# Side-chain replacements in a minibinder against a DUF5666 protein

The target, a DUF5666 domain-containing protein from Verrucomicrobiota: MFRRWCAAVALLGLTLASLPAEPAPLAQYDQVEIAPTKTSIYIGRVAMTLPPFVRQNGTYTSTYSAHVFPYFFLNEQGRLSIDVSDSQLRALERGERIEFHGLAHNTHGEERRVEGTATPADADSGKIKVRVFVSKRIQLIFNTTYRFRRASES

The starting binder, 67 residues long: SAFDAVFDEAFRRFLARRESTDLFEDMFAFHALFEEVYRERIGPPGPDFPAIFRAYSPRWYEAYKAQ

Modelled complex:
Amino acid sequence: MFRRWCAAVALLGLTLASLPAEPAPLAQYDQVEIAPTKTSIYIGRVAMTLPPFVRQNGTYTSTYSAHVFPYFFLNEQGRLSIDVSDSQLRALERGERIEFHGLAHNTHGEERRVEGTATPADADSGKIKVRVFVSKRIQLIFNTTYRFRRASES
Amino acid sequence: SAFDAVFDEAFRRFLARRESTDLFEDMFAFHALFEEVYRERIGPPGPDFPAIFRAYSPRWYEAYKAQ
């Protein structure tokens, strides 16, 4: 059977009436800003900066710059991809904490696993705790904040 | 200098005991070996030890890259 509400509207203009009622788009989550952050390590300190992430196909992607003081030869740059599904974004929208995963690829060809949690504070922002697996014995833990935003018109 | 001798022996031990290819792990491993040799030849690390190690860390990185 053709759906009851679709059948009732079908006679009035199929092209205009063919659009289904959908949940609000996730456009407010098109981009995410991560506040600059740092963490201490045994021999020094790592500071992280990242441009806003852009979401495509459930994945947020940006570059990163890691500055290691005072051992500047350990400085690292690369790309970071974080997977956040539509259902996870809806969970955040409901005020629920999520767990996320990702990968960093540095300019030296090394891959670093990333895991974390996001805890909403309000409709578009909250706290994140991110664990970066530098190696099997070395993990870096960053505590910072996130803020979603709609992509700007350009 | 006595610090040069500490570096040379610590680097020799680093190469002999190396179990990693990760730069961060290798740096931490070298730091531990530099401190170990420092204790043997000079004495307990004092307040200046972090600065002494920092001064040698570029030399370690250049030698490390040459491997």

The site is largely hydrophobic. It includes the target's loop residues I41, Y42, I43, P70, Y71 and V134 through I138, with F73 and L74 in a helix and E110 in a strand. The binder meets it mainly through helices 2 and 3.

All structures and binding effects here, however plausible, are computed rather than measured. Each variant is built from and compared with the incumbent, the best design so far, which at first is the starting binder.

## F24M, E25D, F28P

Problem: In helix 2, F24 touches target V68, L74 and V134, and F28 touches target I41, I43 and I138. E25 hydrogen-bonds to target S135 and the R137 backbone, and forms a salt bridge with R137. Suppose F24M, E25D and F28P are introduced. What happens to binding?

Solution: It probably weakens greatly, and no reliable complex emerges. Proline may disrupt the helix, and aspartate may fall short of glutamate's partners.

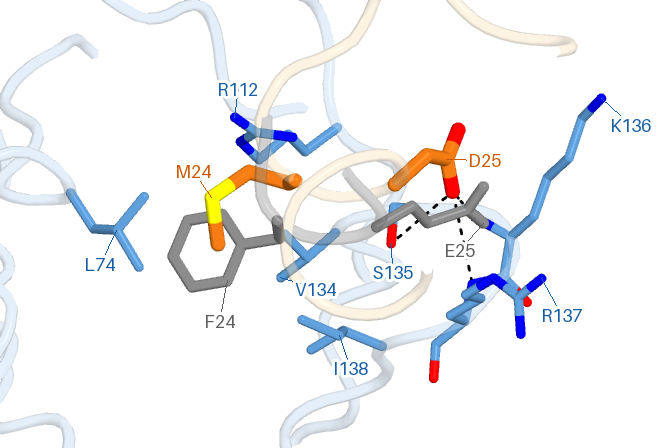
F24M and E25D near target L74 and V134 through I138, with old side chains gray, new ones orange and target residues blue. Only one of the repeated predictions is pictured each time, with dashes for its possible hydrogen bonds; the text follows the consensus of the predictions, so the two can differ.

## E25S, H31N, E35Q

Problem: Farther along helix 2 from E25, H31 rests against target Y42 and I43, while E35 grazes Y42. Is the E25S, H31N, E35Q variant predicted to improve on the incumbent?

Solution: No, it is a large step backward, with an uncertain placement. Serine lacks glutamate's reach and charge, and asparagine offers less surface than histidine. Either could matter.

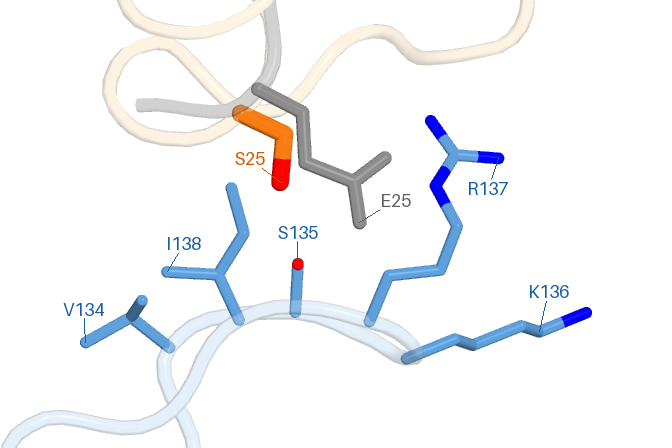
E25S beside target S135, R137 and I138.

## E25H, S57F, W60V

Problem: In helix 3, S57 touches target Y71 and F73, and W60 also meets F73. What would you expect from S57F and W60V, with E25H at the polar contact?

Solution: Expect much weaker binding. The model cannot settle on a complex. Phenylalanine may crowd a space that suits serine, while the other replacements remove a broad ring and a negative charge.

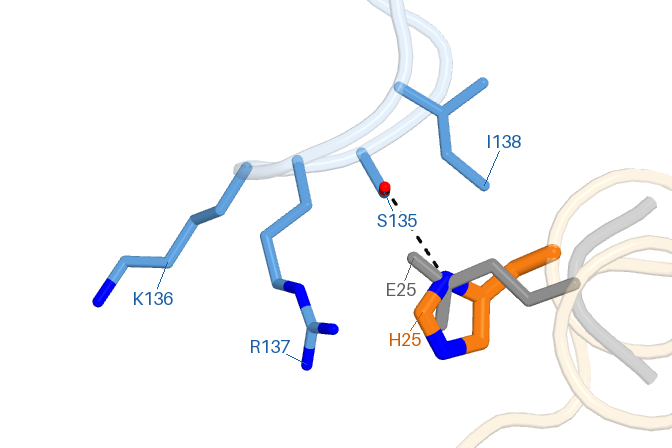
E25H beside target S135, R137 and I138.

## F28V, F53M, Y61V

Problem: F28 covers the target's isoleucines, while F53 and Y61 in helix 3 meet target Y71 and F73, respectively. True or false: the F28V, F53M, Y61V variant binds less tightly than the incumbent.

Solution: True, and by far, according to the prediction. No dependable arrangement is found. Removing these rings together probably leaves too little hydrophobic contact.

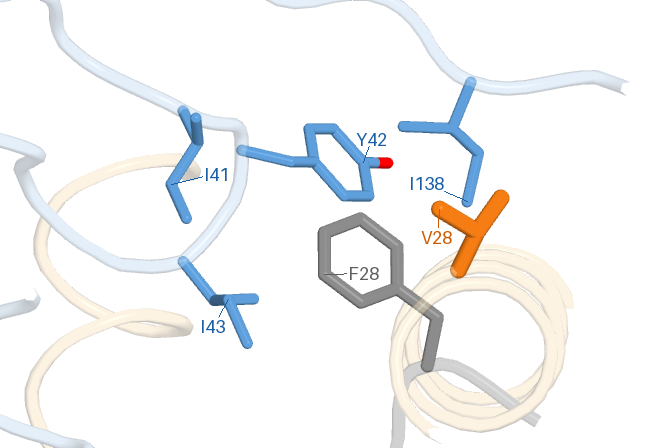
F28V beside target I41, Y42, I43 and I138.

## F7H, F24L, M27F

Problem: F7, in helix 1, has no lasting target contact. F24 touches target V68, L74 and V134, and M27 in helix 2 lies among target I43, Y71, F73 and L74. After F7H, F24L and M27F, how well does this binder bind?

Solution: Probably better than before, and this variant becomes the incumbent. L24 meets target V134 and I138, F27 keeps methionine's partners, and H7 still makes no lasting contact. A rigid ring may fill the aromatic hollow around position 27 better, though no replacement here can take sole credit.

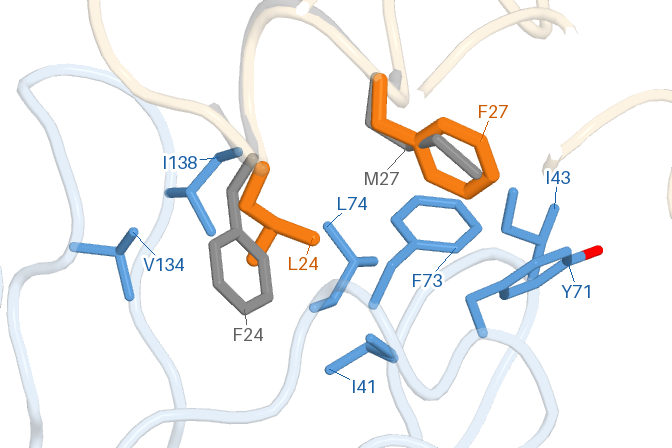
F24L and M27F among target I43, Y71, F73, L74, V134 and I138.

## L23I, L24F, F53L

Problem: L23 in helix 2 touches target L74, L24 touches target V134 and I138, and F53 meets target Y71. Say whether L23I, L24F and F53L together raise predicted binding.

Solution: They don't; they lower it. I23 keeps its partner and F24 trades target I138 for L74, but L53 loses steady contact, and E25's hydrogen bonds disappear. Leucine may be too short to reach target Y71 from position 53.

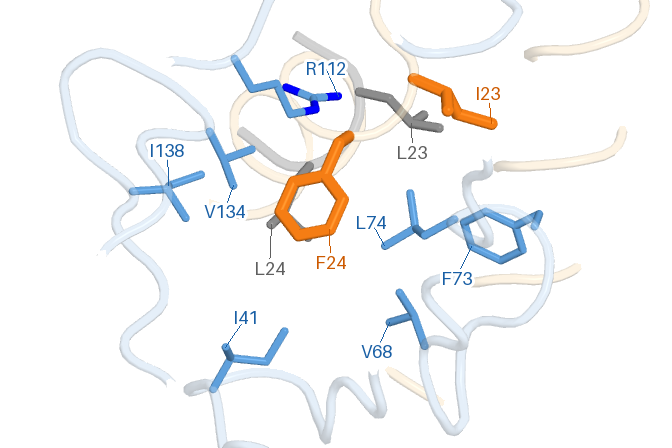
L24F and L23I near target V68, F73, L74 and V134.

## D22G, F28H, S57I

Problem: The binder's loop residue D22 touches target S135 and pairs with R112, close to the like-charged E110. F28 covers target I41, Y42, I43 and I138, and S57 meets target Y71 and F73. Suppose D22G, F28H and S57I are introduced. What happens?

Solution: Binding probably weakens sharply, and the binder's position becomes uncertain. Polar histidine seems a poor match for isoleucines, although a looser loop or crowding at 57 could contribute.

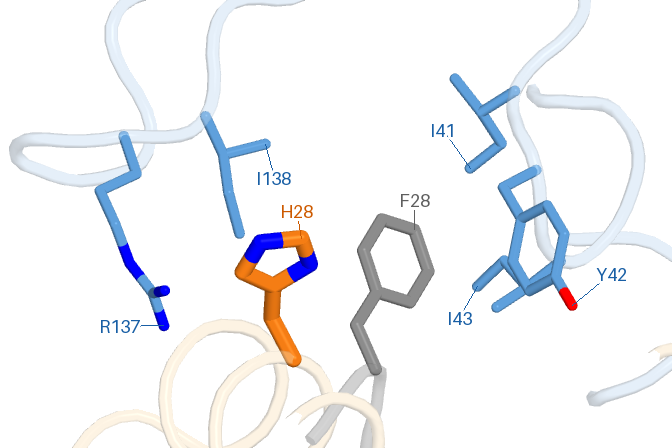
F28H beside target I41, Y42, I43 and I138.

## E25W, F27Y, F53Y

Problem: E25 hydrogen-bonds to target S135 and R137, F27 fills the hollow, and F53 meets target Y71. Is the E25W, F27Y, F53Y variant predicted to be an improvement?

Solution: No, it falls far behind and yields no trustworthy complex. Tryptophan cannot accept hydrogen bonds as glutamate does, and the tyrosine hydroxyls may be buried without partners.

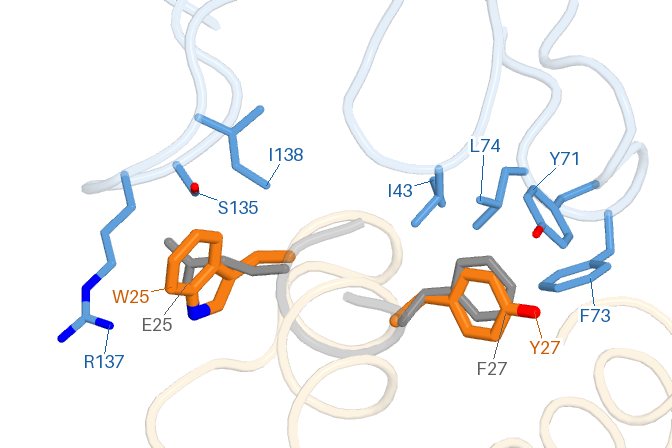
E25W and F27Y near target I43, Y71, F73, S135 and R137.

## Y61K

Problem: Y61, late in helix 3, lies against target F73. What would you expect from Y61K alone?

Solution: Expect far weaker binding. K61 still reaches target F73, while E25 loses its bond to the target R137 backbone. A flexible, charged chain probably covers F73 less well than a ring does.

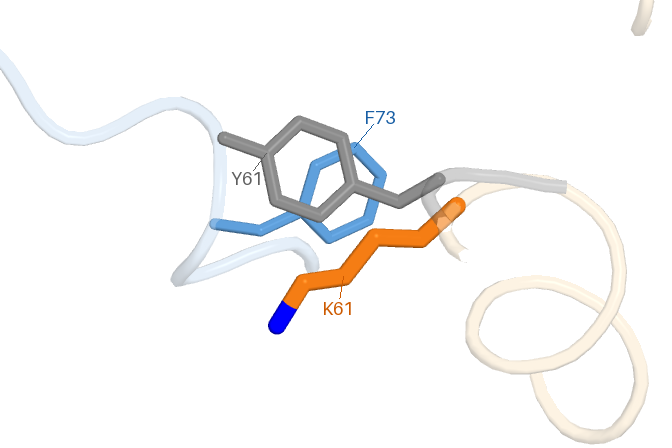
Y61K beside target F73.

## L23E, E25R, F53L

Problem: L23 touches target L74, E25 bonds to target S135 and R137, and F53 meets target Y71. True or false: the L23E, E25R, F53L variant binds less tightly than the incumbent.

Solution: True; it is predicted to bind far less tightly, with no reliable placement. Arginine may repel target R137, and glutamate puts a charge against hydrophobic L74. Position 53 also loses its ring.

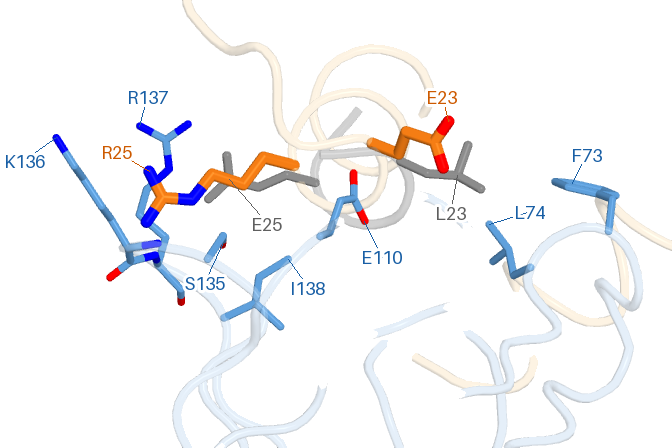
E25R and L23E, laid onto the incumbent's pose, near target L74, S135 and R137.

## L24A

Problem: L24 rests against target V134 and I138. After L24A, how well does this binder bind?

Solution: Probably about as well as before, so the incumbent stays. A24 only brushes target L74, R112 and V134, and E25's hydrogen bonds disappear. Apparently neither bulk at 24 nor those particular bonds are essential.

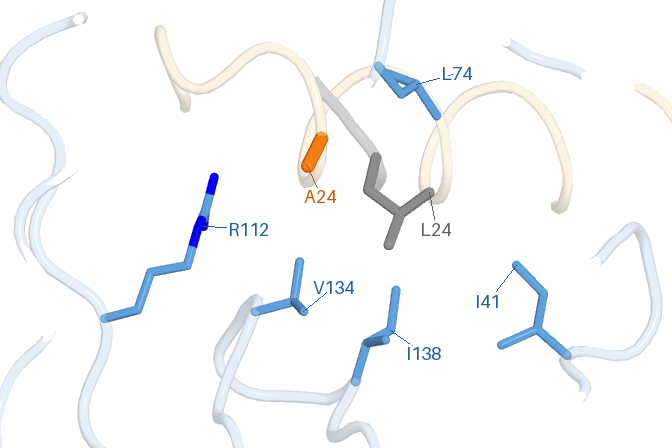
L24A near target L74, R112, V134 and I138.

## F27W

Problem: F27 sits among target I43, Y71, F73 and L74. Say whether F27W raises predicted binding.

Solution: It doesn't; it lowers it greatly. W27 keeps the same partners and L24 gains target L74, but F28 loses target I43. The larger ring may push its neighbour out of place.

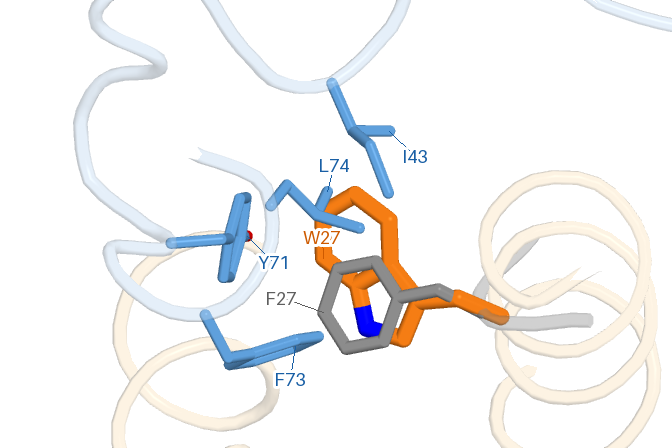
F27W among target I43, Y71, F73 and L74.

## T21L, L24G, R54L

Problem: T21, in the binder's loop, has no steady target contact. L24 touches target V134 and I138, and R54 in helix 3 touches target P70 and Y71. Suppose T21L, L24G and R54L are introduced. What happens?

Solution: Binding probably weakens a great deal. L21 grazes target E110, G24 skims target L74 and I138, and L54 keeps arginine's partners. Since alanine is tolerated at 24, glycine's tendency to loosen a helix is a likelier suspect than lost bulk.

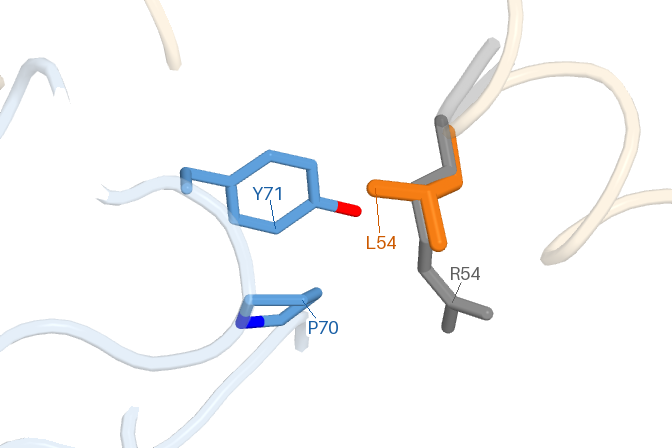
R54L beside target P70 and Y71.

## Y61F

Problem: Y61 presents its ring to target F73. Is the Y61F variant predicted to improve on the incumbent?

Solution: No, it is roughly equal and is not kept. F61 maintains the contact. Taken with the lysine result, this suggests that the ring matters and the hydroxyl is dispensable.

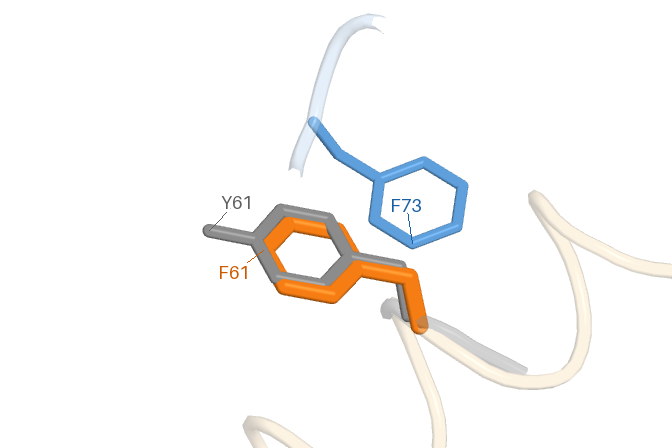
Y61F beside target F73.

## R54A

Problem: R54 lies along target P70 and Y71. What would you expect from R54A?

Solution: Expect stronger binding, probably; this variant becomes the incumbent. A54 touches only target P70, and D22 loses its salt bridge to target R112. These contacts do not explain the gain, though a small, helix-favoring residue may sit more comfortably here.

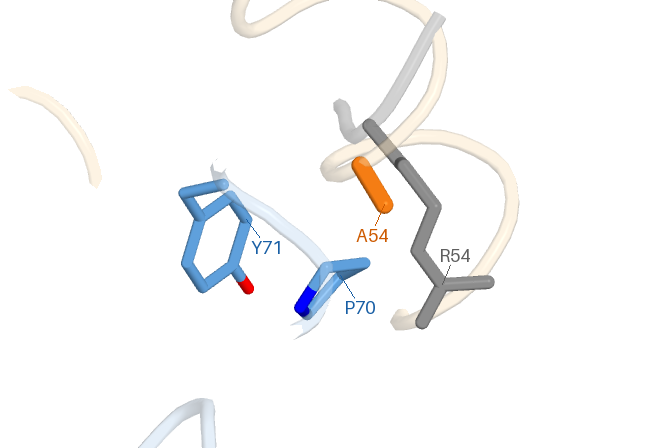
R54A beside target P70 and Y71.

## L24V, F27M, A54Y

Problem: L24 touches target V134 and I138, F27 fills the hollow, and A54 meets target P70. True or false: the L24V, F27M, A54Y variant binds less tightly than the incumbent.

Solution: True, by a wide predicted margin. V24 keeps only target V134, M27 retains phenylalanine's partners, and Y54 adds target Y71. D22 regains its salt bridge, while E25 loses its backbone bond to target R137. Losing the ring at 27 and restoring bulk at 54 may both hurt, and valine suits helices poorly.

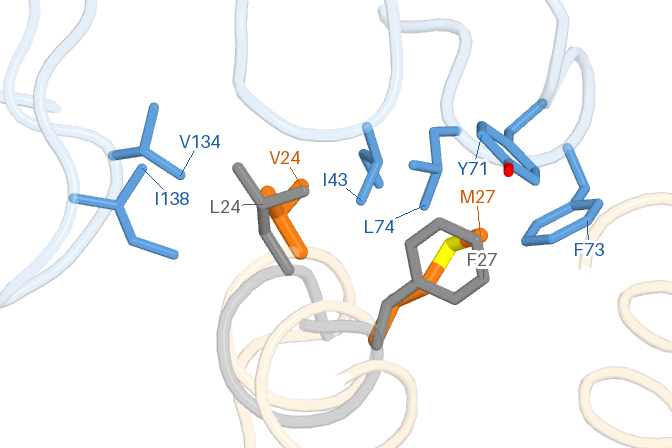
F27M and L24V among target I43, Y71, F73, L74, V134 and I138.

## F27A

Problem: F27 contacts target I43, Y71, F73 and L74. After F27A, how well does this binder bind?

Solution: Probably far less well than before. A27 reaches only target F73. The binder's L23, L24 and F28 pick up target F73, L74 and Y71, respectively, but apparently cannot make up for the emptied hollow.

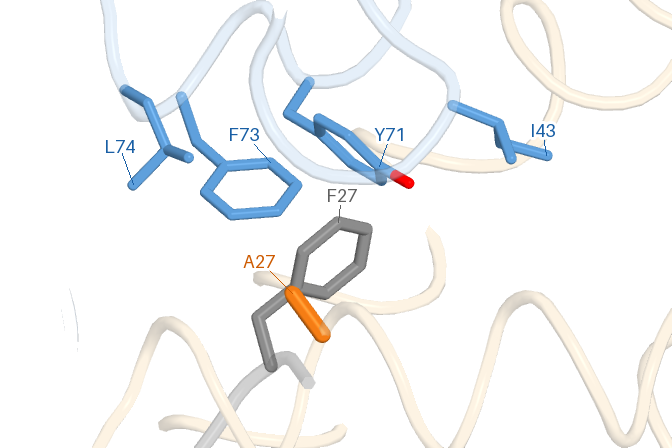
F27A among target I43, Y71, F73 and L74.

## The resulting design

The best design carries F7H, F24L, M27F and R54A. It is predicted to bind far better than the starting binder, and its interface is modelled with confidence.

Its sequence: SAFDAVHDEAFRRFLARRESTDLLEDFFAFHALFEEVYRERIGPPGPDFPAIFAAYSPRWYEAYKAQ

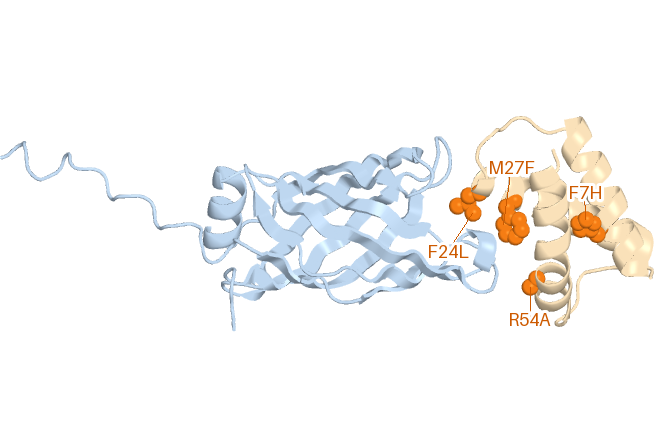
The whole final complex, with the target pale blue, the binder pale orange and the side chains that differ from the start as orange spheres.

## What this target wants from a binder

The predictions favor a closely fitted hydrophobic face. Binder position 27 does best with phenylalanine among target I43, Y71, F73 and L74, where alanine seems too small and tryptophan too large. Position 61 needs a ring against target F73, either tyrosine or phenylalanine, and fares badly with lysine. Position 54, beside target P70, prefers alanine to arginine, while 24 accepts leucine or alanine.

The predictions also favor keeping E25 beside target S135 and R137, F28 on the isoleucines and F53 against Y71, supported by L23, H31, S57 and W60. These are replaced only in combinations, so their individual importance is less certain. On that weaker evidence, avoid proline or glycine in helix 2, bulk at 57, polar groups on the hydrophobic contacts, and a positive charge facing target R137.